# Nanobody mutants against ribonuclease HI

The target is ribonuclease HI from Enterococcaceae: MLNVYTDGASAGNPGPSGLGLLITGENIHQQINLPLPDMDNHEAEWVAICYALHYLIKNNDTNQTIILHSDSKTAMQIIQQNQTKKPKFKPYLNFIQAHTDFFPLILFQWIPEKQNKGADSLAKQGLQQAKNCSNQEKLAKSIAFLHEA

The starting nanobody, numbered sequentially along its chain, is: EVQLVESGGGVVQPGGSLRLSCAASGFTFSDNSMYWYRQAAGIERELIASIDTEGSTFYVDSVKGRFTISRDNSENTMYLQMNSLRAEDTGLYYCAKKEWIPLPEPGTLMITLYWGQGTLVTVSS

Modelled complex:
Amino acid sequence: MLNVYTDGASAGNPGPSGLGLLITGENIHQQINLPLPDMDNHEAEWVAICYALHYLIKNNDTNQTIILHSDSKTAMQIIQQNQTKKPKFKPYLNFIQAHTDFFPLILFQWIPEKQNKGADSLAKQGLQQAKNCSNQEKLAKSIAFLHEA
Amino acid sequence: EVQLVESGGGVVQPGGSLRLSCAASGFTFSDNSMYWYRQAAGIERELIASIDTEGSTFYVDSVKGRFTISRDNSENTMYLQMNSLRAEDTGLYYCAKKEWIPLPEPGTLMITLYWGQGTLVTVSS
Repeated sequence: MLNVYTDGASAGNPGPSGLGLLITGENIHQQINLPLPDMDNHEAEWVAICYALHYLIKNNDTNQTIILHSDSKTAMQIIQQNQTKKPKFKPYLNFIQAHTDFFPLILFQWIPEKQNKGADSLAKQGLQQAKNCSNQEKLAKSIAFLHEA
Repeated sequence: EVQLVESGGGVVQPGGSLRLSCAASGFTFSDNSMYWYRQAAGIERELIASIDTEGSTFYVDSVKGRFTISRDNSENTMYLQMNSLRAEDTGLYYCAKKEWIPLPEPGTLMITLYWGQGTLVTVSS
């Protein structure tokens, strides 16, 4: 069983952004931060969830129970409903729906922000890396995986 | 109720071919991605191929070029054409569909697979 914690951070609406990913299990502890191109905080949250699925698939970590935690009420409610009328969020939901094909058992679970401090710290580290980089084209490489499906 | 019924398994020599079928009922087949999984003795079930609602396919490396997944939405049936069979292809073959299960906890969704009964493929000389 893997517990996967995701968080996005943004310094503006839109602004410099980052994501954090914390993976814990019996013999696993992985901490990932990633700078993102300019986006708003909601988009950063969605990108963090999508990146978590991509990362697990790429590392062949899908053949066990996955519990994905996020403190985004909006994203978790939309995922639970399995549909959205908001065009801005639909591409991320579509990505998630397609990539859950690789997971025999996955749970998406909302958690309060105070229970997500590890992923929050990692997202802020990614945000700081984005602030130190002025090249949006270089930062856009972090989200190239969204278009590879 | 949802049913997935596999057929077409059997005994075949190495290098031979088999065509598996999965007859589906109890849900809107054309709205669902479909999956073939395989289980060899003493091993967990593994994904081998999938096909989405638009006909896009995925294969694991061990079967690429030898196996072809397809679907017929008018017949509610998925197929697996298996060519150039090898001894390591021996196992129980399952078709599957995704299940979306909202749980009572707020903002909690479980995604799991519904399985057929399986059909046995034995590759032996």

All structures and effects on binding described here are computed predictions, not laboratory measurements.

## CDR3 along the target's strand and helices

Problem: In the binder's CDR3, K98 forms a salt bridge with target D101 and hydrogen bonds to target T100 and the Q97 backbone. Binder T108 makes a backbone hydrogen bond to target Q80. How does K98L/T108H fare?

Solution: It ranks lower than the starting design, which remains the baseline. No reliable binding geometry emerges. Leucine cannot make lysine's polar contacts, a plausible cost, but either mutation could be responsible.

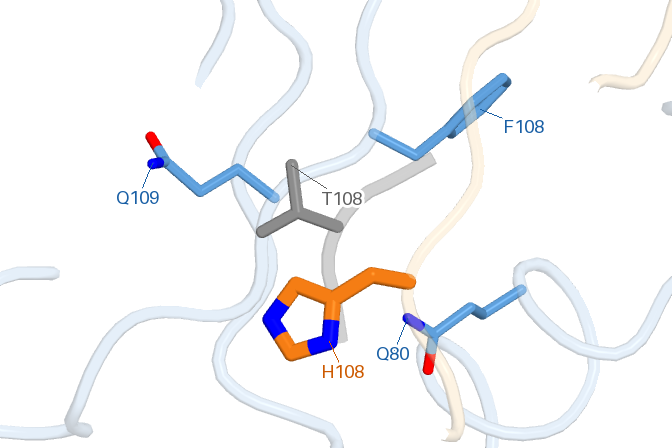
T108H is overlaid on the baseline pose near target Q80, F108 and Q109, with the old side chain gray, the new one orange and target residues blue. In every panel, a dashed line is a polar contact in that particular model; the text counts only contacts that most of the models share.

Problem: CDR3 residue L113 rests against target P104. What does L113F do?

Solution: It is predicted to destabilize the complex. Its contacts are uncertain, but the larger ring may fit poorly in this version of the loop.

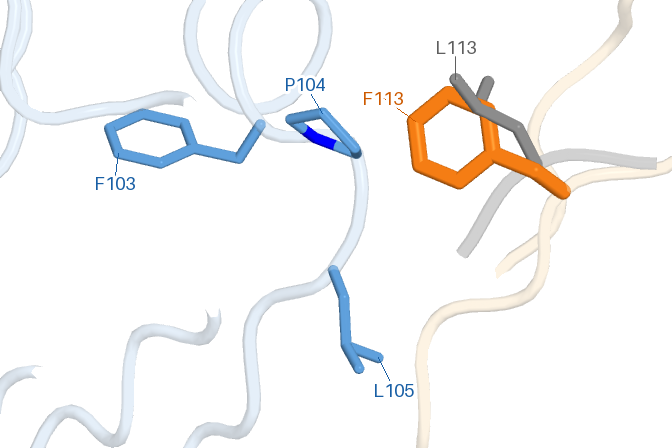
L113F is overlaid on the baseline pose near target F103, P104 and L105.

Problem: Binder K98 pairs its positive charge with target D101. What follows from K98D?

Solution: The mutant is expected to be a weaker binder. It cannot be placed reliably, but aspartate would presumably replace attraction to D101 with repulsion.

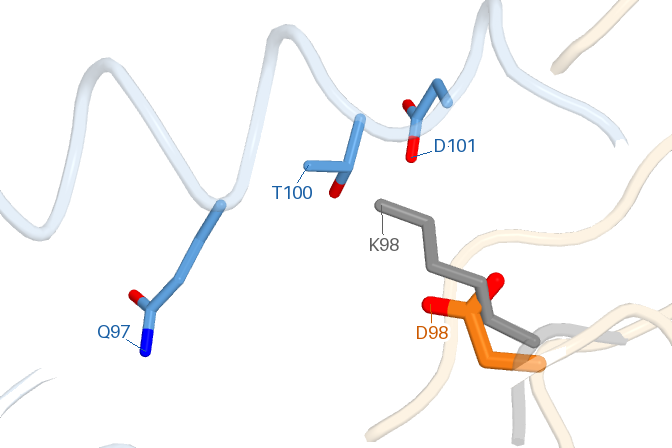
K98D is overlaid on the baseline pose near target Q97, T100 and D101.

Problem: L109 in CDR3 lies against target I79 and Q80, and its backbone hydrogen bonds to that of target F108. How does L109Y compare?

Solution: It ranks lower, with no dependable pose. Tyrosine may be too bulky to sit between the target's helix and strand.

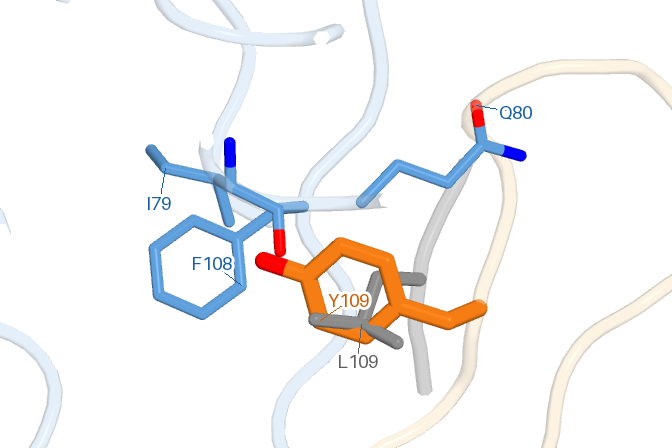
L109Y is overlaid on the baseline pose near target I79, Q80 and F108.

Problem: What happens when L109W replaces the same leucine beside target I79 and Q80?

Solution: The complex is predicted to be less stable. The new contacts are unresolved, though a rigid double ring could crowd the helix and strain the backbone pairing.

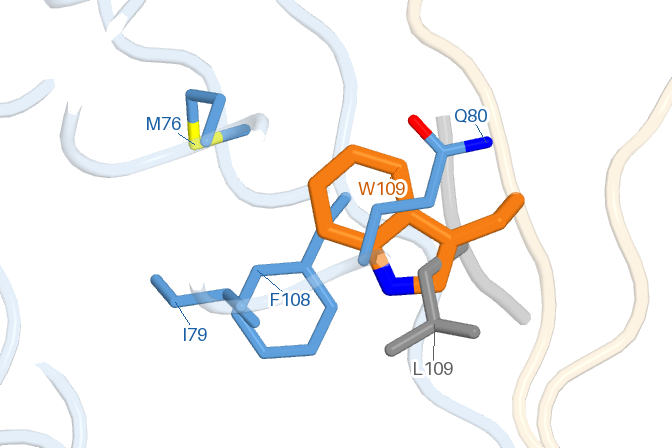
L109W is shown with target M76, I79, Q80 and F108.

## CDR3 around target Q80, N82 and T100

Problem: W100 in the binder's CDR3 leans on target N82. What is the effect of W100N?

Solution: The mutant ranks higher and becomes the baseline. Binder N100 only grazes N82, so added contact there does not explain the gain. A small polar side chain may suit this polar spot, or leave CDR3 room to settle.

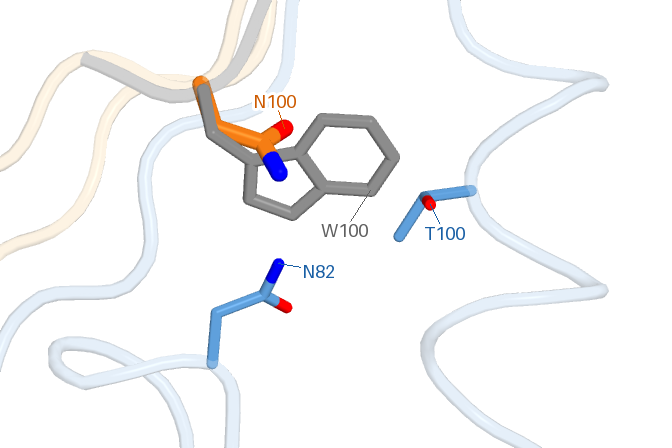
W100N is shown with target N82 and T100.

Problem: Binder K98 bonds to target Q97, T100 and D101. Binder I111 nestles against target T100, I106 and F108, pairing backbones with I106. Where does K98Q/I111W rank?

Solution: It ranks far lower, and its placement is unclear. Glutamine lacks the charge for a salt bridge, and tryptophan may overfill the isoleucine's site. The two effects cannot be separated.

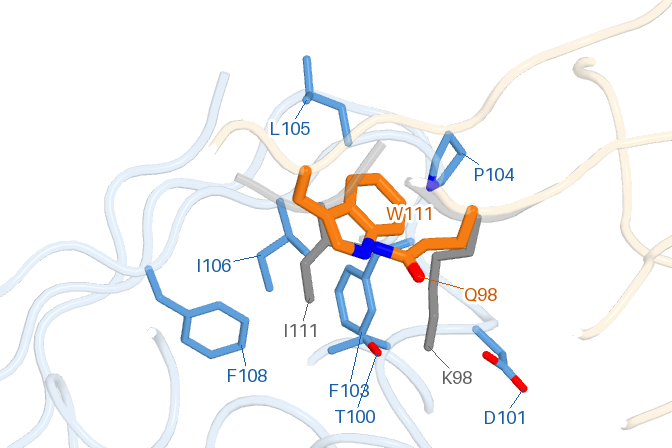
K98Q/I111W is overlaid on the baseline pose near target T100, D101, I106 and F108.

Problem: Binder L109 offers a nonpolar surface to target I79 and Q80. What does L109R do?

Solution: It is predicted to destabilize the complex greatly. No trustworthy pose results, but a long, charged side chain probably suits the hydrophobic I79 poorly.

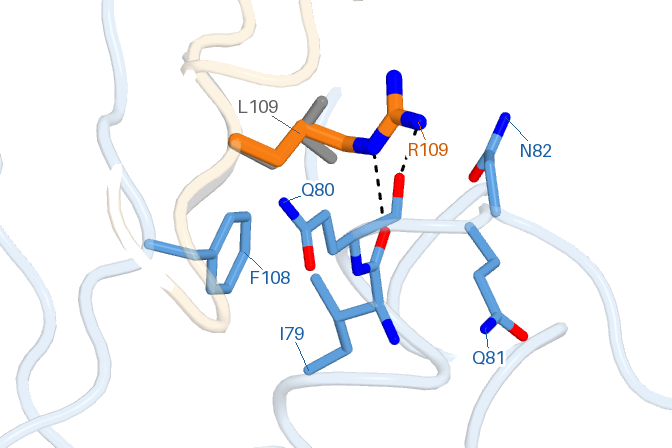
L109R is shown with target I79, Q80, Q81, N82 and F108.

Problem: Binder T108 reaches target Q80 through a backbone hydrogen bond. How does T108M fare?

Solution: A much weaker binder is expected, with uncertain geometry. Methionine has the same backbone, so that bond alone does not explain the result. Threonine's branching near the backbone may help keep this segment extended.

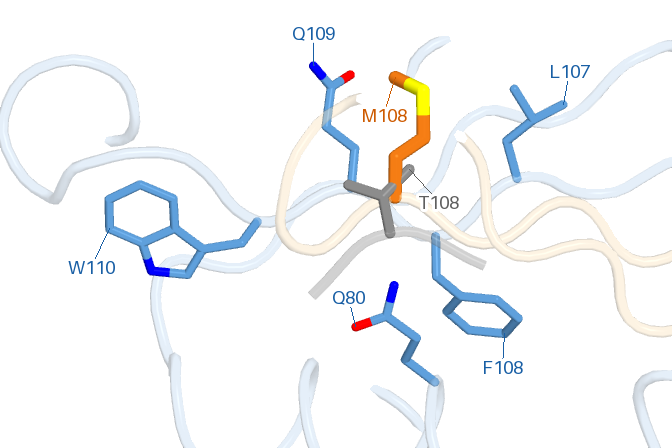
T108M is shown with target Q80, L107, F108, Q109 and W110.

Problem: In CDR3, L103 makes a backbone hydrogen bond to target Q80, while I111 contacts target T100, I106 and F108. What follows from L103T/I111Y?

Solution: The mutant ranks far lower and has no well-defined pose. An aromatic ring at binder position 111 might push the paired strands apart, although L103T could also contribute.

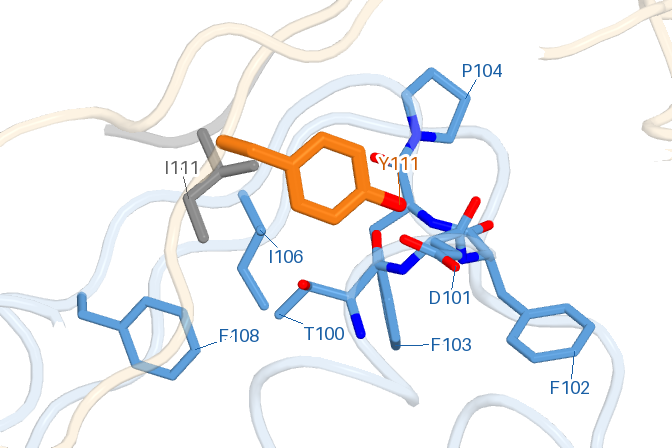
I111Y is overlaid on the baseline pose near target T100, D101, I106 and F108.

Problem: Binder L109 sits against target I79 and Q80. How does L109M compare with the baseline?

Solution: It is expected to bind more weakly, and its contacts cannot be assigned. Methionine is also hydrophobic, which suggests that shape or flexibility matters here too.

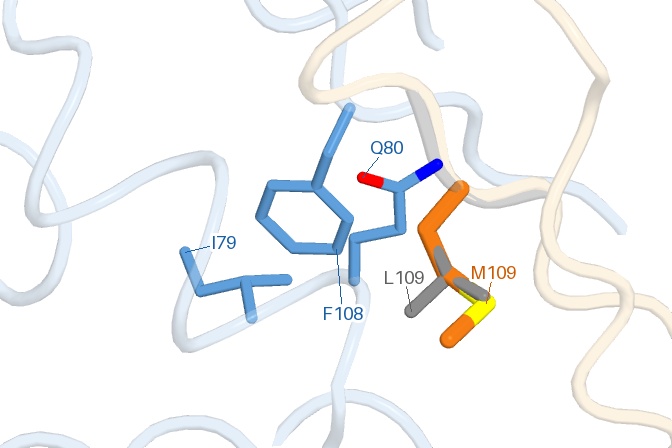
L109M is shown with target I79, Q80 and F108.

Problem: Binder L109 and I111 pair backbones with target F108 and I106, respectively. What does L109Y/I111W do?

Solution: The prediction is a strongly destabilized complex with no settled arrangement. L109Y alone ranks lower in the starting design, and two large rings may leave too little room for strand pairing.

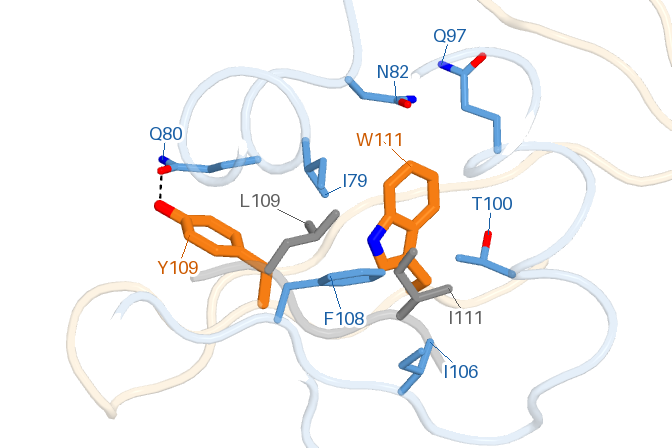
L109Y/I111W is shown with target I79, Q80, T100, I106 and F108.

## CDR2 and the CDR3 contact face

Problem: F58 in CDR2 lies against target F102, and P102 in CDR3 just brushes target Q80. Where does F58T/P102T rank?

Solution: It ranks lower, without a reliable pose. Losing the aromatic contact, losing proline's restraint on the loop, or both could account for this.

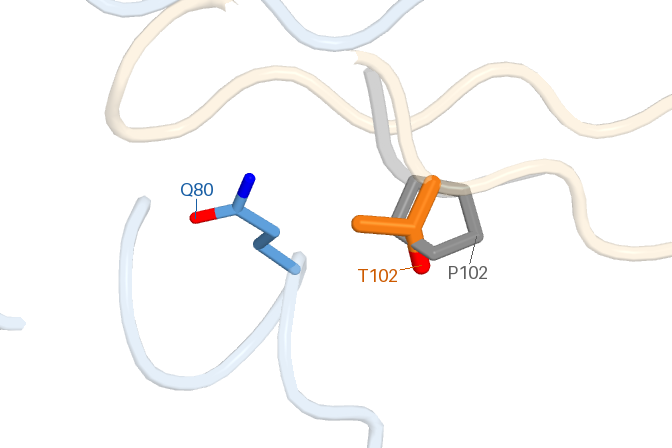
P102T is shown with target Q80.

Problem: D52 in CDR2 has no persistent contact with the target. What is the effect of D52N?

Solution: It is predicted to stabilize the complex and joins W100N in the baseline. N52 makes no lasting contact either, so direct interactions offer no explanation. Removing a negative charge might ease the approach to acidic target D101.

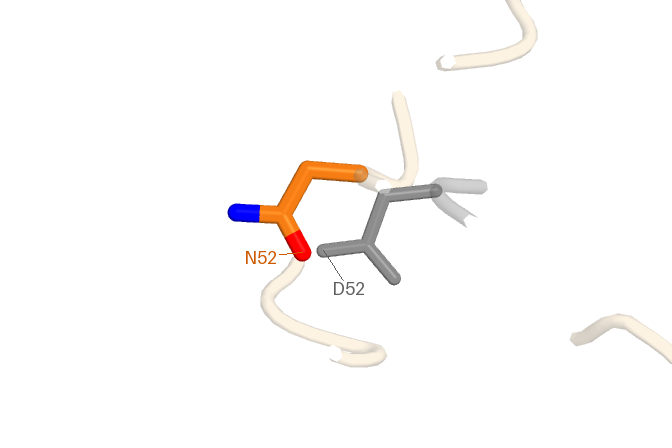
D52N is shown with no target residue close enough to draw.

Problem: Binder L103 has a backbone hydrogen bond to target Q80, and binder L109 touches target I79 and Q80. How does L103Y/L109I fare?

Solution: This mutant is expected to be a far weaker binder, and its position is uncertain. Tyrosine might disturb the loop near Q80, but neither mutation is tested alone.

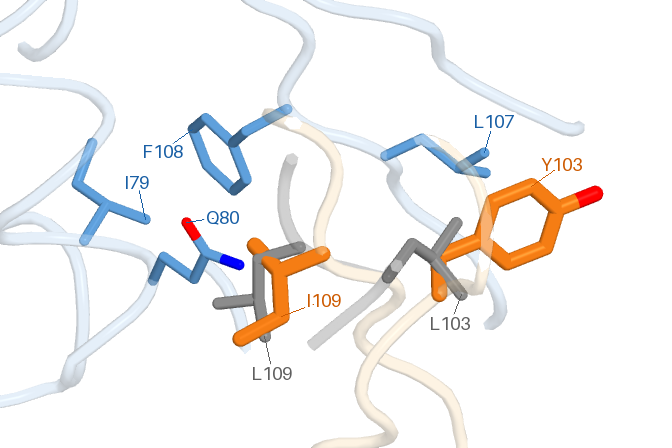
L103Y/L109I is shown with target I79, Q80, L107 and F108.

Problem: Binder L109 touches target I79 and Q80, and binder L113 touches target P104. How does L109I/L113F fare?

Solution: It ranks far higher, and both mutations enter the baseline. Binder I109 keeps the contact with target Q80 and the backbone bond to target F108, but no longer lies against I79. Binder F113 spans target D101 and P104.

Elsewhere, binder M110, T112 and W115 gain contacts with target L107, L105 and P104, respectively, while binder L103, E105 and G107 lose backbone hydrogen bonds to target Q80. CDR3 appears to trade those bonds for closer packing along the strand. Each mutation also occurs in a mutant that ranks lower, so the benefit may depend on their combination or on the surrounding sequence.

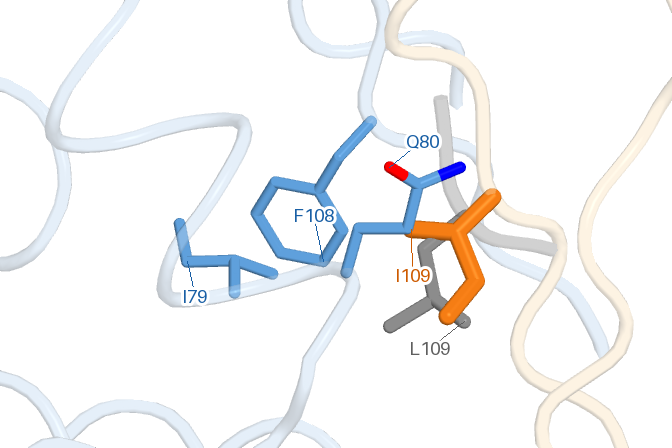
L109I is shown with target I79, Q80 and F108.

Problem: S50 in CDR2 makes only glancing contact with target D101. What does S50Y do?

Solution: It is predicted to destabilize the complex greatly and is not kept. Y50 does press against D101, but its ring may crowd that carboxylate or disturb its bonds to other binder residues. More contact need not mean a better fit.

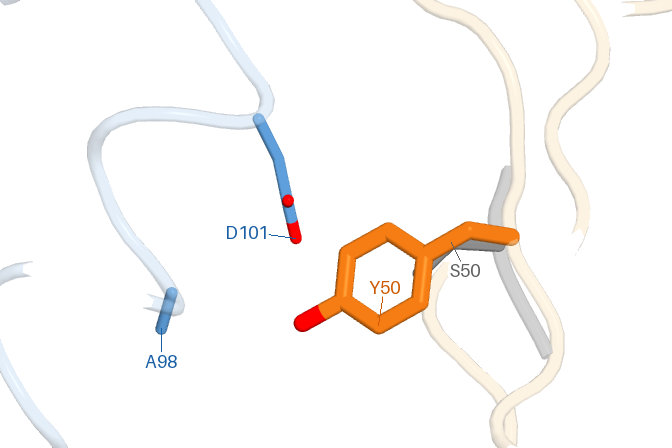
S50Y is shown with target A98 and D101.

## The whole interface

The best design carries D52N/W100N/L109I/L113F and ranks far higher than the start: EVQLVESGGGVVQPGGSLRLSCAASGFTFSDNSMYWYRQAAGIERELIASINTEGSTFYVDSVKGRFTISRDNSENTMYLQMNSLRAEDTGLYYCAKKENIPLPEPGTIMITFYWGQGTLVTVSS

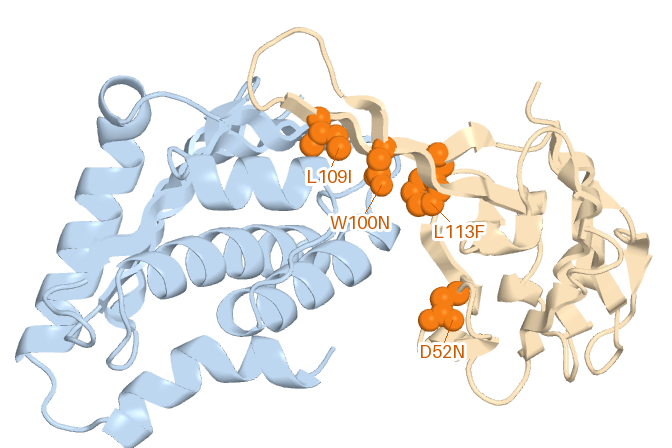
The final complex is shown with the target pale blue, the binder pale orange and the D52N/W100N/L109I/L113F side chains as orange spheres.

The predictions favor a CDR3 that runs alongside the target's strand. In the confidently modelled final interface, binder G107, I109 and I111 pair backbones with target W110, F108 and I106. The preferred side chains are threonine at binder position 108 and compact, branched hydrophobic ones at 109 and 111. Binder M110 covers target L105 and L107, while binder T112, F113 and W115 gather around target P104. Phenylalanine at 113 is supported only alongside I109, N52 and N100.

Around target D101, the favored design keeps the positive charge of binder K98 and hydrogen bonds from binder Y35 and Y37, with a small serine at 50. Hydrophobic binder residues L47 and F58 meet target F102, and framework residues E44 and R45 meet target N63. Neutral asparagine is preferred at binder positions 52 and 100, despite making little or no contact.

On the binder, the predictions argue against removing the positive charge at 98, placing tyrosine at 50 or methionine at 108, and putting an aromatic residue, arginine or methionine at 109. Large rings at 111 and replacements of L103 also look unfavorable, though that evidence comes only from double mutants.